# Designing an antibody Fv against a Thiomicrospira DNA-binding protein

The target, a DNA-binding protein from Thiomicrospira: MAKPPICKIDQALGKRIQLRRKELGCSAEKLSESIGVSQQQFSRYERGNSKLTASQLINIAHATDTPIGWFSLDIPPDKPFSLIAENNNQYQSFASRELFSRIEQVWPSLSIDQQRAVISVIDAFKLK

The starting Fv, numbered sequentially along each chain: VH: EVQLVQSGAEVKKPGESLKISCKGSGYTFDDFSIHWVRQAPGQRLEWMGSIDNLFNTPAYNQKFKDRFVFSLDTSVSTAYLQISSLKAEDTAVYYCARIVAPRSFYWGQGTTVTVSS VL: DIQMTQSPSSVSASVGDRVTITCSASQGISSLLNWYQQKPGKAPKLLIYHVNKLASGVPSRFSGSGSGTDFTLTISSLQPEDFATYYCQYIGYYAWTFGGGTKLEIK

Predicted structure:
Amino acid sequence: MAKPPICKIDQALGKRIQLRRKELGCSAEKLSESIGVSQQQFSRYERGNSKLTASQLINIAHATDTPIGWFSLDIPPDKPFSLIAENNNQYQSFASRELFSRIEQVWPSLSIDQQRAVISVIDAFKLK
Amino acid sequence: EVQLVQSGAEVKKPGESLKISCKGSGYTFDDFSIHWVRQAPGQRLEWMGSIDNLFNTPAYNQKFKDRFVFSLDTSVSTAYLQISSLKAEDTAVYYCARIVAPRSFYWGQGTTVTVSS
Amino acid sequence: DIQMTQSPSSVSASVGDRVTITCSASQGISSLLNWYQQKPGKAPKLLIYHVNKLASGVPSRFSGSGSGTDFTLTISSLQPEDFATYYCQYIGYYAWTFGGGTKLEIK
Repeated sequence: MAKPPICKIDQALGKRIQLRRKELGCSAEKLSESIGVSQQQFSRYERGNSKLTASQLINIAHATDTPIGWFSLDIPPDKPFSLIAENNNQYQSFASRELFSRIEQVWPSLSIDQQRAVISVIDAFKLK
Repeated sequence: EVQLVQSGAEVKKPGESLKISCKGSGYTFDDFSIHWVRQAPGQRLEWMGSIDNLFNTPAYNQKFKDRFVFSLDTSVSTAYLQISSLKAEDTAVYYCARIVAPRSFYWGQGTTVTVSS
Repeated sequence: DIQMTQSPSSVSASVGDRVTITCSASQGISSLLNWYQQKPGKAPKLLIYHVNKLASGVPSRFSGSGSGTDFTLTISSLQPEDFATYYCQYIGYYAWTFGGGTKLEIK
């Protein structure tokens, strides 16, 4: 199964990861070690030249003590200038569709513990 | 050091138009998400919407979907808010704001707009 | 369509007092909630980000707490420079929502 192509969402996520890391005064070397990737691969994530997995994004959020929703702030909806979204599985922004596609592609390959971690993050956004 | 510098105060009559500028400086790598916030005299802060240069798609609070236009000129690191067909209720201070990182929020100094006949 | 309700709308207090300001969301929200201080004629200044984390240079007498729908800003020992208006802000999803503000005045 081929991965989706690199897109503007990957660039936005990578940029926000870099900005938070720099705000914390954390080196790319240190953060890449804490999430188990080479510094070279981490640099690709920050530039948006490689796609993050859901588990890697969760690990970055934990390592930086940052709510995961921070990294996707201000990604614009693909609906016409309405900020109100119906609670409907049929109705998705282009940004939401891209993020869901990433989850969909990797979900079968995640362990049950990794799947539970993803659900825990989703539950945190719903605020329980 | 990051700064957002807005254009000066405006006194206008109903029916006129104006364009507020918000020039960014002091940063070497940009995420150009600029938010606009209005504060009428004695009132709360009110989010109007945002625009960014990566997606180049403005998002408007539904209250401000008419008469208010956001734009960017990335060549001079400047965001604009254009207001047409001004009304007395548009009298307010208009702020631009940018989030660079969770604790790196930057606000312009505000542009006072007075609309009176 | 989330609304943030702040209370009280104003409070009169003395230097040294402990002051608590609350912010309630119309539905459960994430921890992307901030607190601002605004003095007359000035832009808002970030005090607390993500519920309970102090912004740079903010004195430790400021603290934040809460989750779900109810959030609190506390000033443990009020100082003369703390008399201002305080706003909560939720930045989740793709829109910003501000509370109505709480004006803190000297008694």

All structures and effects on binding described here were computed, so they are plausible estimates rather than measurements.

1. H:Ala101Gly + L:Leu32Tyr + L:Tyr94Trp was predicted to bind more weakly than the starting Fv, which remained the parent sequence. (H: and L: mark the binder's heavy and light chains; target residues have no prefix.) Originally, H:Ala101 in CDR-H3 rested against Glu23, L:Leu32 in CDR-L1 covered Pro67, Gly69 and Trp70, and L:Tyr94 in CDR-L3 grazed Ile75. The variant could not be placed reliably on the target, so its contacts offered no explanation.

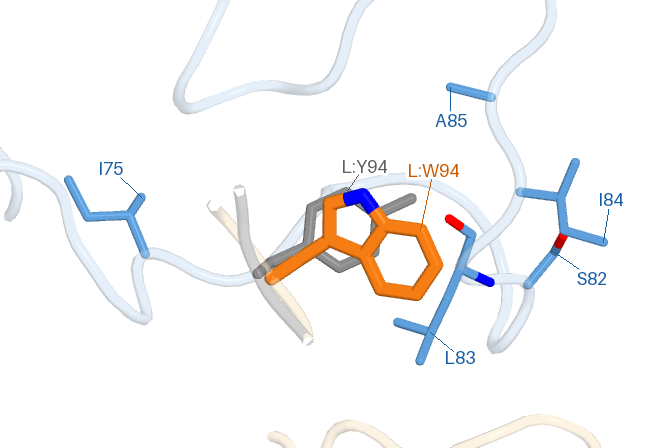
L:Tyr94Trp overlaid on the parent pose near Ile75 and Ser82 to Ala85, with the old side chain gray, the new one orange and target residues blue. Dashes in these pictures mark polar contacts in a single prediction; the description keeps to bonds found in a majority of the models.

2. H:Val100Gly + L:Tyr93Gln + L:Tyr94Trp was predicted to bind far more tightly and became the parent sequence. In CDR-H3, H:Val100 had leaned on Leu19; in the shifted pose, the backbones of H:Gly100 and H:Ile99 hydrogen-bonded to Arg16. In CDR-L3, the tryptophan reached Pro77, while the glutamine gave up faint contacts with Leu73 and Asp74. H:Ser33 gained a backbone bond to Asp74, although H:Ser104 lost its bonds to Glu23. Removing the branched valine may have let the loop approach Arg16, but no change was tested alone.

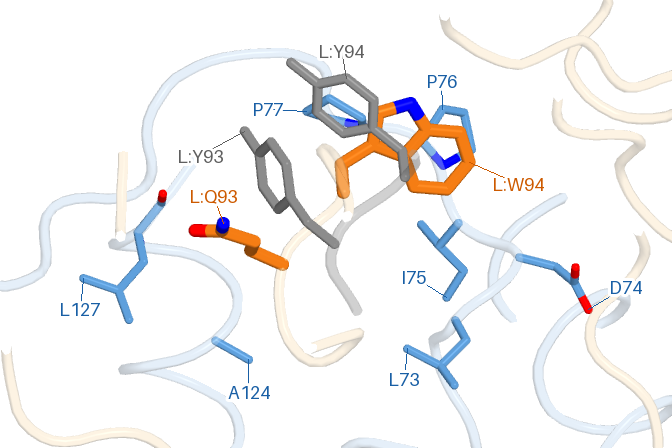
L:Tyr94Trp and L:Tyr93Gln beside the target stretch from Leu73 to Pro77.

3. H:Phe32Leu + L:Leu32Tyr + L:Ile91Leu made predicted binding much weaker. H:Phe32 in CDR-H1 had lain against Lys15 and Leu19, whereas leucine met Arg16 and Asp74 as the pose moved. L:Tyr32 kept Pro67 and Trp70 but lost Gly69, and L:His50 parted from Trp70. L:Leu91 in CDR-L3 still contacted Leu73. Removing one ring and adding another may have spoiled the fit on two nonpolar patches.

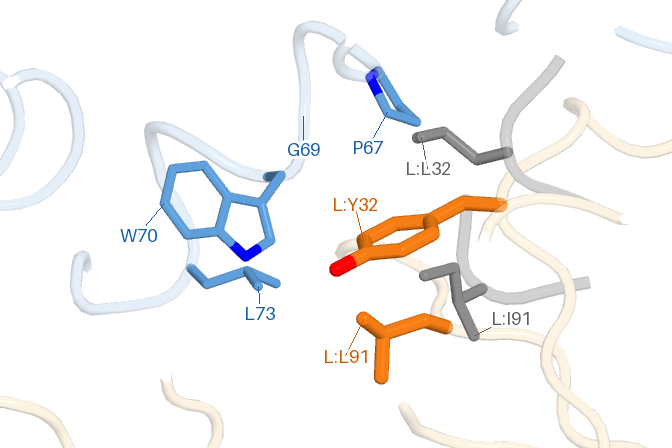
L:Leu32Tyr and L:Ile91Leu with target Pro67, Gly69, Trp70 and Leu73.

4. With H:Gly100Trp + L:Tyr90Ile + L:Gln93Pro, the Fv was predicted to bind far more weakly. Tryptophan reached Leu19, but both CDR-H3 backbone bonds to Arg16 disappeared. New hydrogen bonds, including one between the backbones of L:Pro93 and Asp74, did not compensate, and position L:90 in CDR-L3 made no lasting contact either way. A bulky ring at H:100 plausibly held the loop away from Arg16.

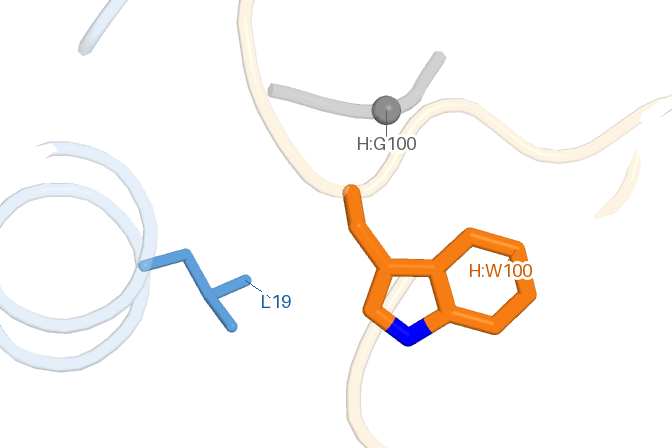
H:Gly100Trp next to target Leu19.

5. For H:Ile99Pro + H:Arg103Lys + L:Ile91Thr, the prediction was much weaker binding. H:Ile99 had contacted Arg16 and Leu73; proline only brushed Arg16, and the loop's backbone bonds to it were lost. Further along CDR-H3, lysine stayed against Glu23 but lacked arginine's bond to that residue's backbone. The smaller, polar L:Thr91 scarcely reached Leu73. Losing both isoleucines probably left this hydrophobic residue less well covered, even though L:Leu32 now met it.

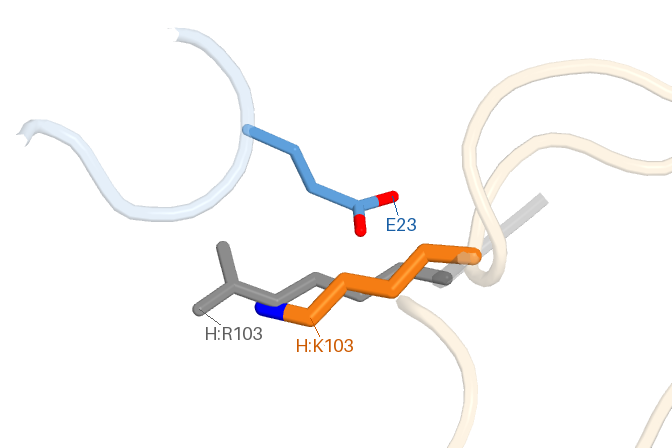
H:Arg103Lys at target Glu23, with the parent superimposed on the new pose.

6. The variant H:Phe55Asn + H:Ser104Phe + L:Ile91Leu was predicted to bind far more weakly. H:Phe55 in CDR-H2 had nestled among Lys8, Ile9, Ala12, Ile75 and Pro76, a largely nonpolar surface suited to an aromatic ring. The Fv now adopted a different pose, with the asparagine on Asp74 and L:Leu91 at Arg20 and Leu24 instead of Leu73. H:Phe104 in CDR-H3 lost serine's slight touch on Glu23. Removing the CDR-H2 ring may have released an anchor.

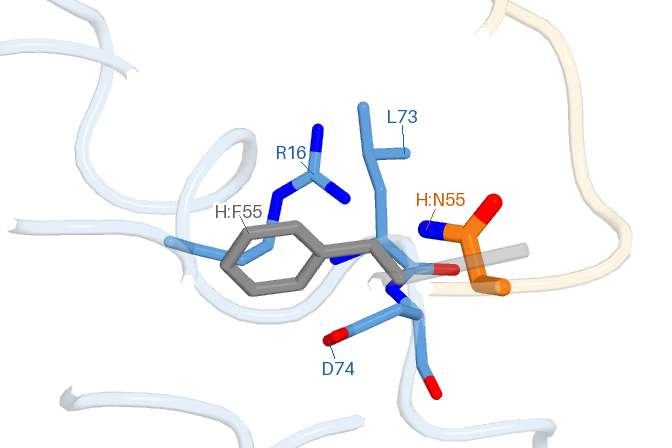
H:Phe55Asn with target Arg16, Leu73 and Asp74, the parent overlaid on the new pose.

7. H:Phe55Leu + H:Ile99Gln + L:Tyr49Glu sharply weakened predicted binding, and no dependable pose emerged. The changes removed the ring beside Ala12 and Ile75, made the side chain against Arg16 and Leu73 polar, and put an acid at a framework position that had skimmed Arg20. Glutamate can pair with arginine, but any such attraction presumably failed to offset the lost hydrophobic packing.

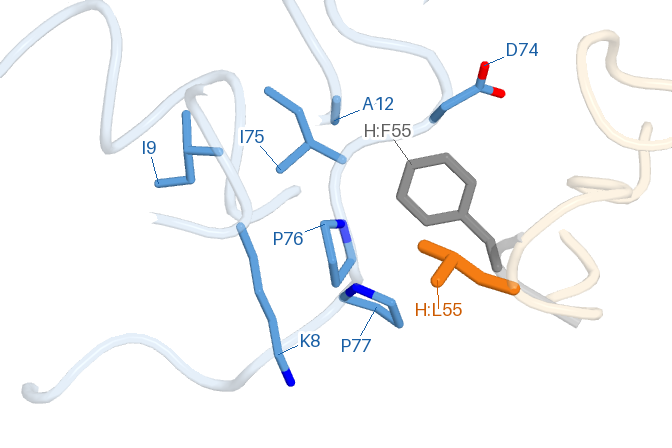
H:Phe55Leu among target Lys8, Ile9, Ala12, Ile75 and Pro76.

8. H:Ile99Leu + L:Gly28Val + L:Leu32Glu was expected to bind much more weakly. In the parent sequence, H:Ile99 engaged Arg16 and Leu73, L:Gly28 in CDR-L1 had no stable partner, and L:Leu32 lay over Pro67, Gly69 and Trp70. Burying a carboxylate on that nonpolar patch would probably be costly, although the variant's placement was too uncertain to confirm this.

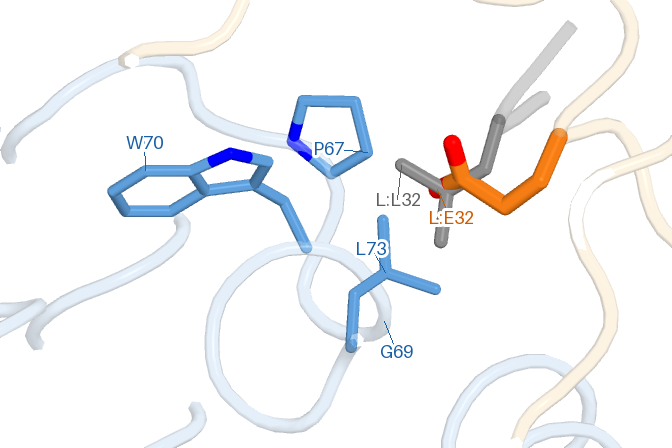
L:Leu32Glu facing target Pro67, Gly69, Trp70 and Leu73.

9. After H:Asp31Glu + H:Ala101His + L:Gln93Val, predicted binding fell steeply. H:Asp31 in CDR-H1 had formed a salt bridge with Lys15, H:Ala101 had fitted against Leu19 and Glu23, and L:Gln93 had no regular contact. Glutamate preserves the charge, whereas histidine needs much more room than alanine. Crowding at H:101 was therefore one possible cause, with no trustworthy pose to check it against.

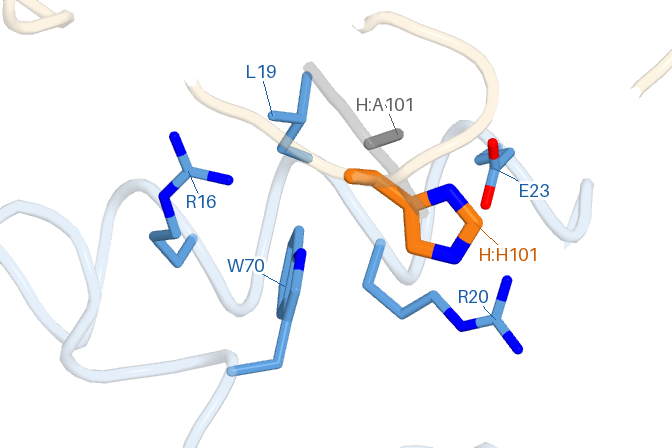
H:Ala101His placed on the parent pose near target Arg16, Leu19, Arg20, Glu23 and Trp70.

10. An Fv carrying H:Phe32Leu + H:Ser33Thr + H:Arg103Tyr was predicted to bind far more weakly. In CDR-H1, threonine preserved serine's hydrogen bonds to Asp74, but H:Leu32 abandoned Lys15 and Leu19 for glancing contacts with Arg16 and Asp74. Tyrosine lost arginine's bonds to Glu23, and L:His50 left Trp70 as the pose shifted. The contacts thus pointed more to H:32 and H:103 than to H:33.

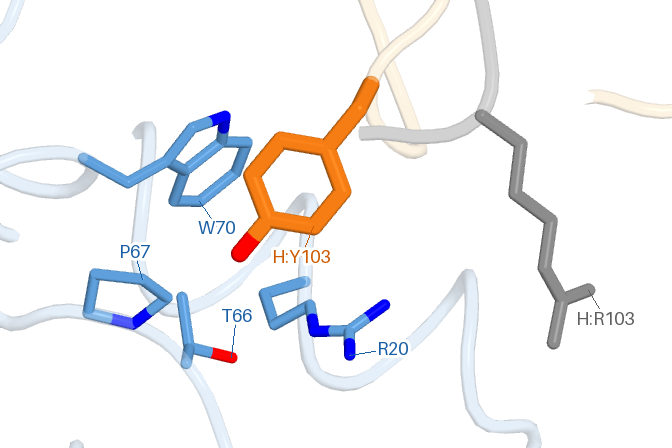
H:Arg103Tyr with target Arg20, Thr66, Pro67 and Trp70, the parent aligned to the new pose.

11. H:Ser33Pro + H:Ser104Thr + L:Asn52Ser was predicted to bind more tightly and was carried forward as the parent sequence. The pose adjusted, and proline rested against Asp74 where serine had hydrogen-bonded. Position H:104 still only grazed Glu23, and L:52 in CDR-L2 had no persistent contact before or after. These contacts did not explain the gain. Proline restricts the backbone and might have steadied CDR-H1, but its effect could not be separated from the other changes.

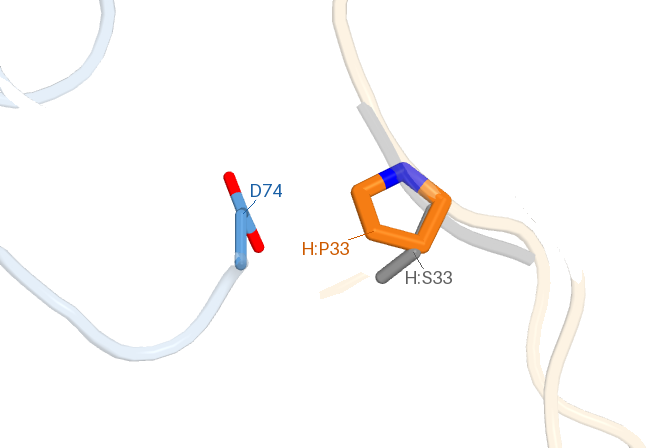
H:Ser33Pro beside target Asp74, with the preceding parent laid over the new pose.

12. H:Pro33Tyr + H:Arg98Phe + H:Ala101Asn gave far weaker predicted binding. Replacing H:Arg98 in CDR-H3 removed a positive charge close to Arg16, which in principle relieves repulsion. However, the variant also enlarged the compact residues facing Asp74 (H:33) and Leu19 and Glu23 (H:101). No convincing complex was modelled, so crowding and altered loop shape remained guesses.

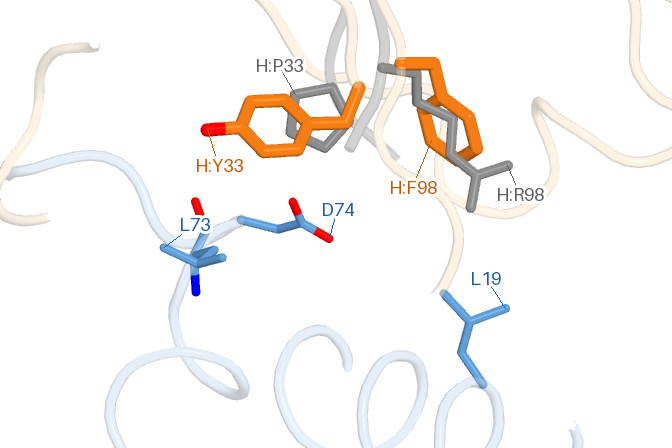
H:Pro33Tyr and H:Arg98Phe on the parent pose, with target Leu19, Leu73 and Asp74.

13. The combination H:Gly100Leu + L:Gln93Tyr + L:Trp94Tyr was predicted to bind more weakly. Locally, little seemed lost: leucine kept the backbone bond to Arg16 and added Leu19, L:Tyr93 found Phe81, and L:Tyr94 spanned Asp74 to Pro77 as tryptophan did in the parent sequence. Yet the pose moved, H:Ile99 exchanged its packing against Arg16 and Leu73 for Trp70, and H:Phe55 lost Ile9. Those indirect losses may have outweighed the new contacts.

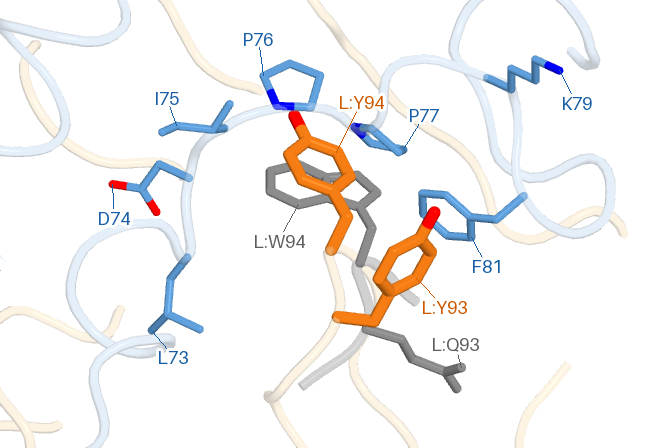
L:Trp94Tyr and L:Gln93Tyr near target Leu73 to Pro77 and Phe81, the parent overlaid on the new pose.

14. With H:Leu54Phe + H:Ala101Leu + L:Ser31Asp, binding was computed to be much weaker. H:Leu54 in CDR-H2 had lain along a target helix at Lys8, Gln11 and Ala12, H:Ala101 had met Leu19 and Glu23, and L:Ser31 in CDR-L1 had just reached Pro67. The variant had no well-defined pose. Both heavy-chain changes added hydrophobic bulk, perhaps more than the helical surface could accommodate.

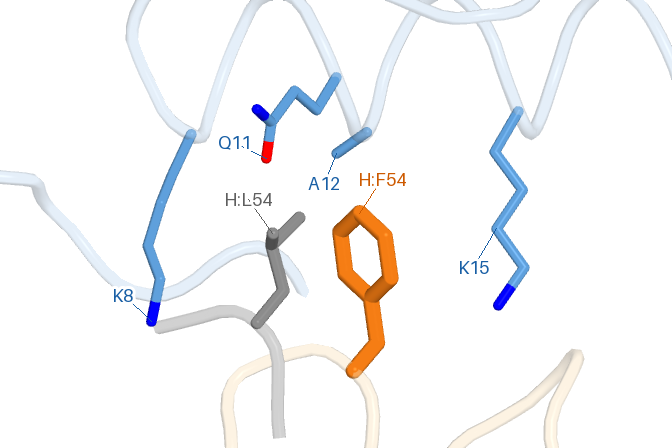
H:Leu54Phe alongside target Lys8, Gln11, Ala12 and Lys15.

15. L:Ile91Leu + L:Trp94Tyr + L:Ala95Ser left predicted binding essentially unchanged, and the parent sequence was kept. Within CDR-L3, leucine maintained the contact with Leu73, tyrosine retained only Pro77 from the Asp74 to Pro77 stretch, and L:95 still had no firm partner. L:Leu32 also reached Leu73 in the shifted pose. This tolerance suggested that L:Ile91Leu was not the main problem in variants 3 and 6.

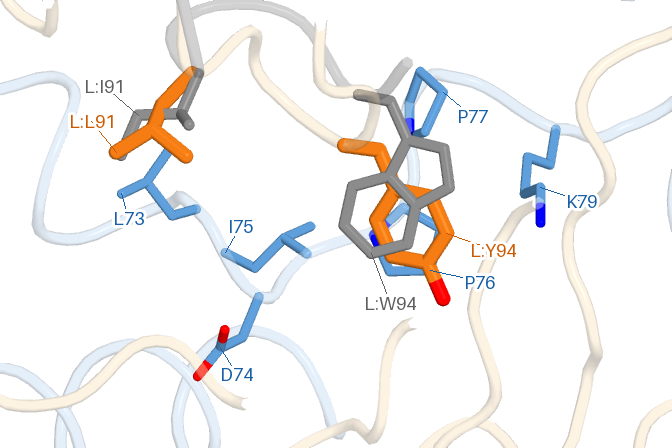
L:Trp94Tyr and L:Ile91Leu by target Leu73 to Pro77 and Lys79, the parent superimposed on the new pose.

16. L:Lys53Ala + L:Ile91Trp + L:Ala95Phe was predicted to bind far more weakly. L:Lys53 in CDR-L2 had held Asp65 through a salt bridge and a hydrogen bond to its backbone, neither of which alanine's side chain can supply. Large rings replaced the isoleucine against Leu73 and the previously uninvolved L:Ala95. Lost charge pairing or crowding could each have contributed, but the new arrangement was unresolved.

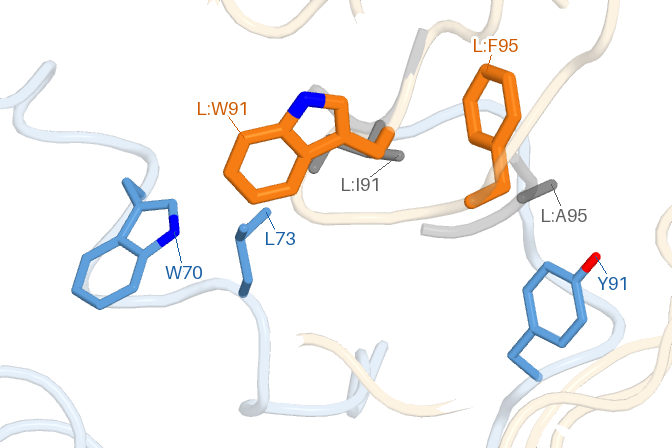
L:Ala95Phe and L:Ile91Trp set on the parent pose, with target Trp70, Leu73 and Tyr91.

17. For H:Thr57Ile + H:Arg103Lys + L:Trp94Val, weaker binding was predicted. As in variant 5, lysine lacked arginine's hydrogen bond to the Glu23 backbone. Valine left the Asp74 to Pro77 stretch for Phe81 as the pose shifted, while H:Ile57 in CDR-H2 gained only a marginal contact with Pro76. Arginine's broad hydrogen-bonding tip and an aromatic face against proline both seemed worth keeping.

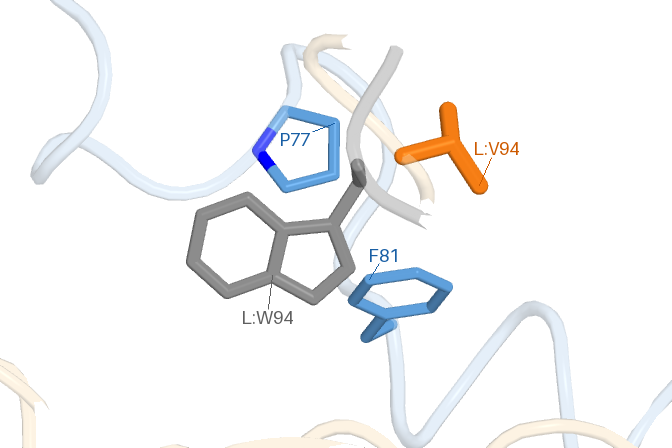
L:Trp94Val with target Pro77 and Phe81, the parent aligned to the new pose.

The best design overall was variant 11, which carried H:Ser33Pro + H:Val100Gly + H:Ser104Thr + L:Asn52Ser + L:Tyr93Gln + L:Tyr94Trp. It was predicted to bind far more tightly than the starting Fv, with a confidently modelled interface.

Its sequence: VH: EVQLVQSGAEVKKPGESLKISCKGSGYTFDDFPIHWVRQAPGQRLEWMGSIDNLFNTPAYNQKFKDRFVFSLDTSVSTAYLQISSLKAEDTAVYYCARIGAPRTFYWGQGTTVTVSS VL: DIQMTQSPSSVSASVGDRVTITCSASQGISSLLNWYQQKPGKAPKLLIYHVSKLASGVPSRFSGSGSGTDFTLTISSLQPEDFATYYCQYIGQWAWTFGGGTKLEIK

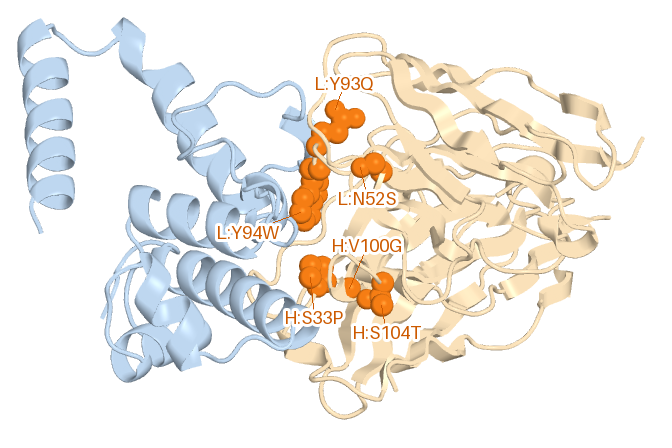
The final complex, with the target pale blue, the binder pale orange and side chains that differ from the start shown as orange spheres.

Because changes always came in groups, the target's preferences at single positions remained inferences. Along the helix from Lys8 to Glu23, the predictions favored a close fit: leucine at H:54, phenylalanines at H:32 and H:55, and a compact CDR-H3 with H:Ile99, H:Gly100 and H:Ala101, whose backbone could bond to Arg16. From Pro67 to Pro77, they favored leucine at L:32, isoleucine or leucine at L:91, an aromatic ring at L:94 and a small residue such as proline at H:33. Polar pairs completed the interface: H:Asp31 with Lys15, H:Arg103 with Glu23, and L:Lys53 with Asp65.

The predictions disfavored variants that added bulk at H:100, H:101 or L:91, put polar side chains in place of the hydrophobic ones at H:55, H:99, L:32 or L:91, or replaced H:Arg103 or L:Lys53. Extra contacts appeared to help little when they displaced the existing fit around Arg16 and Leu73.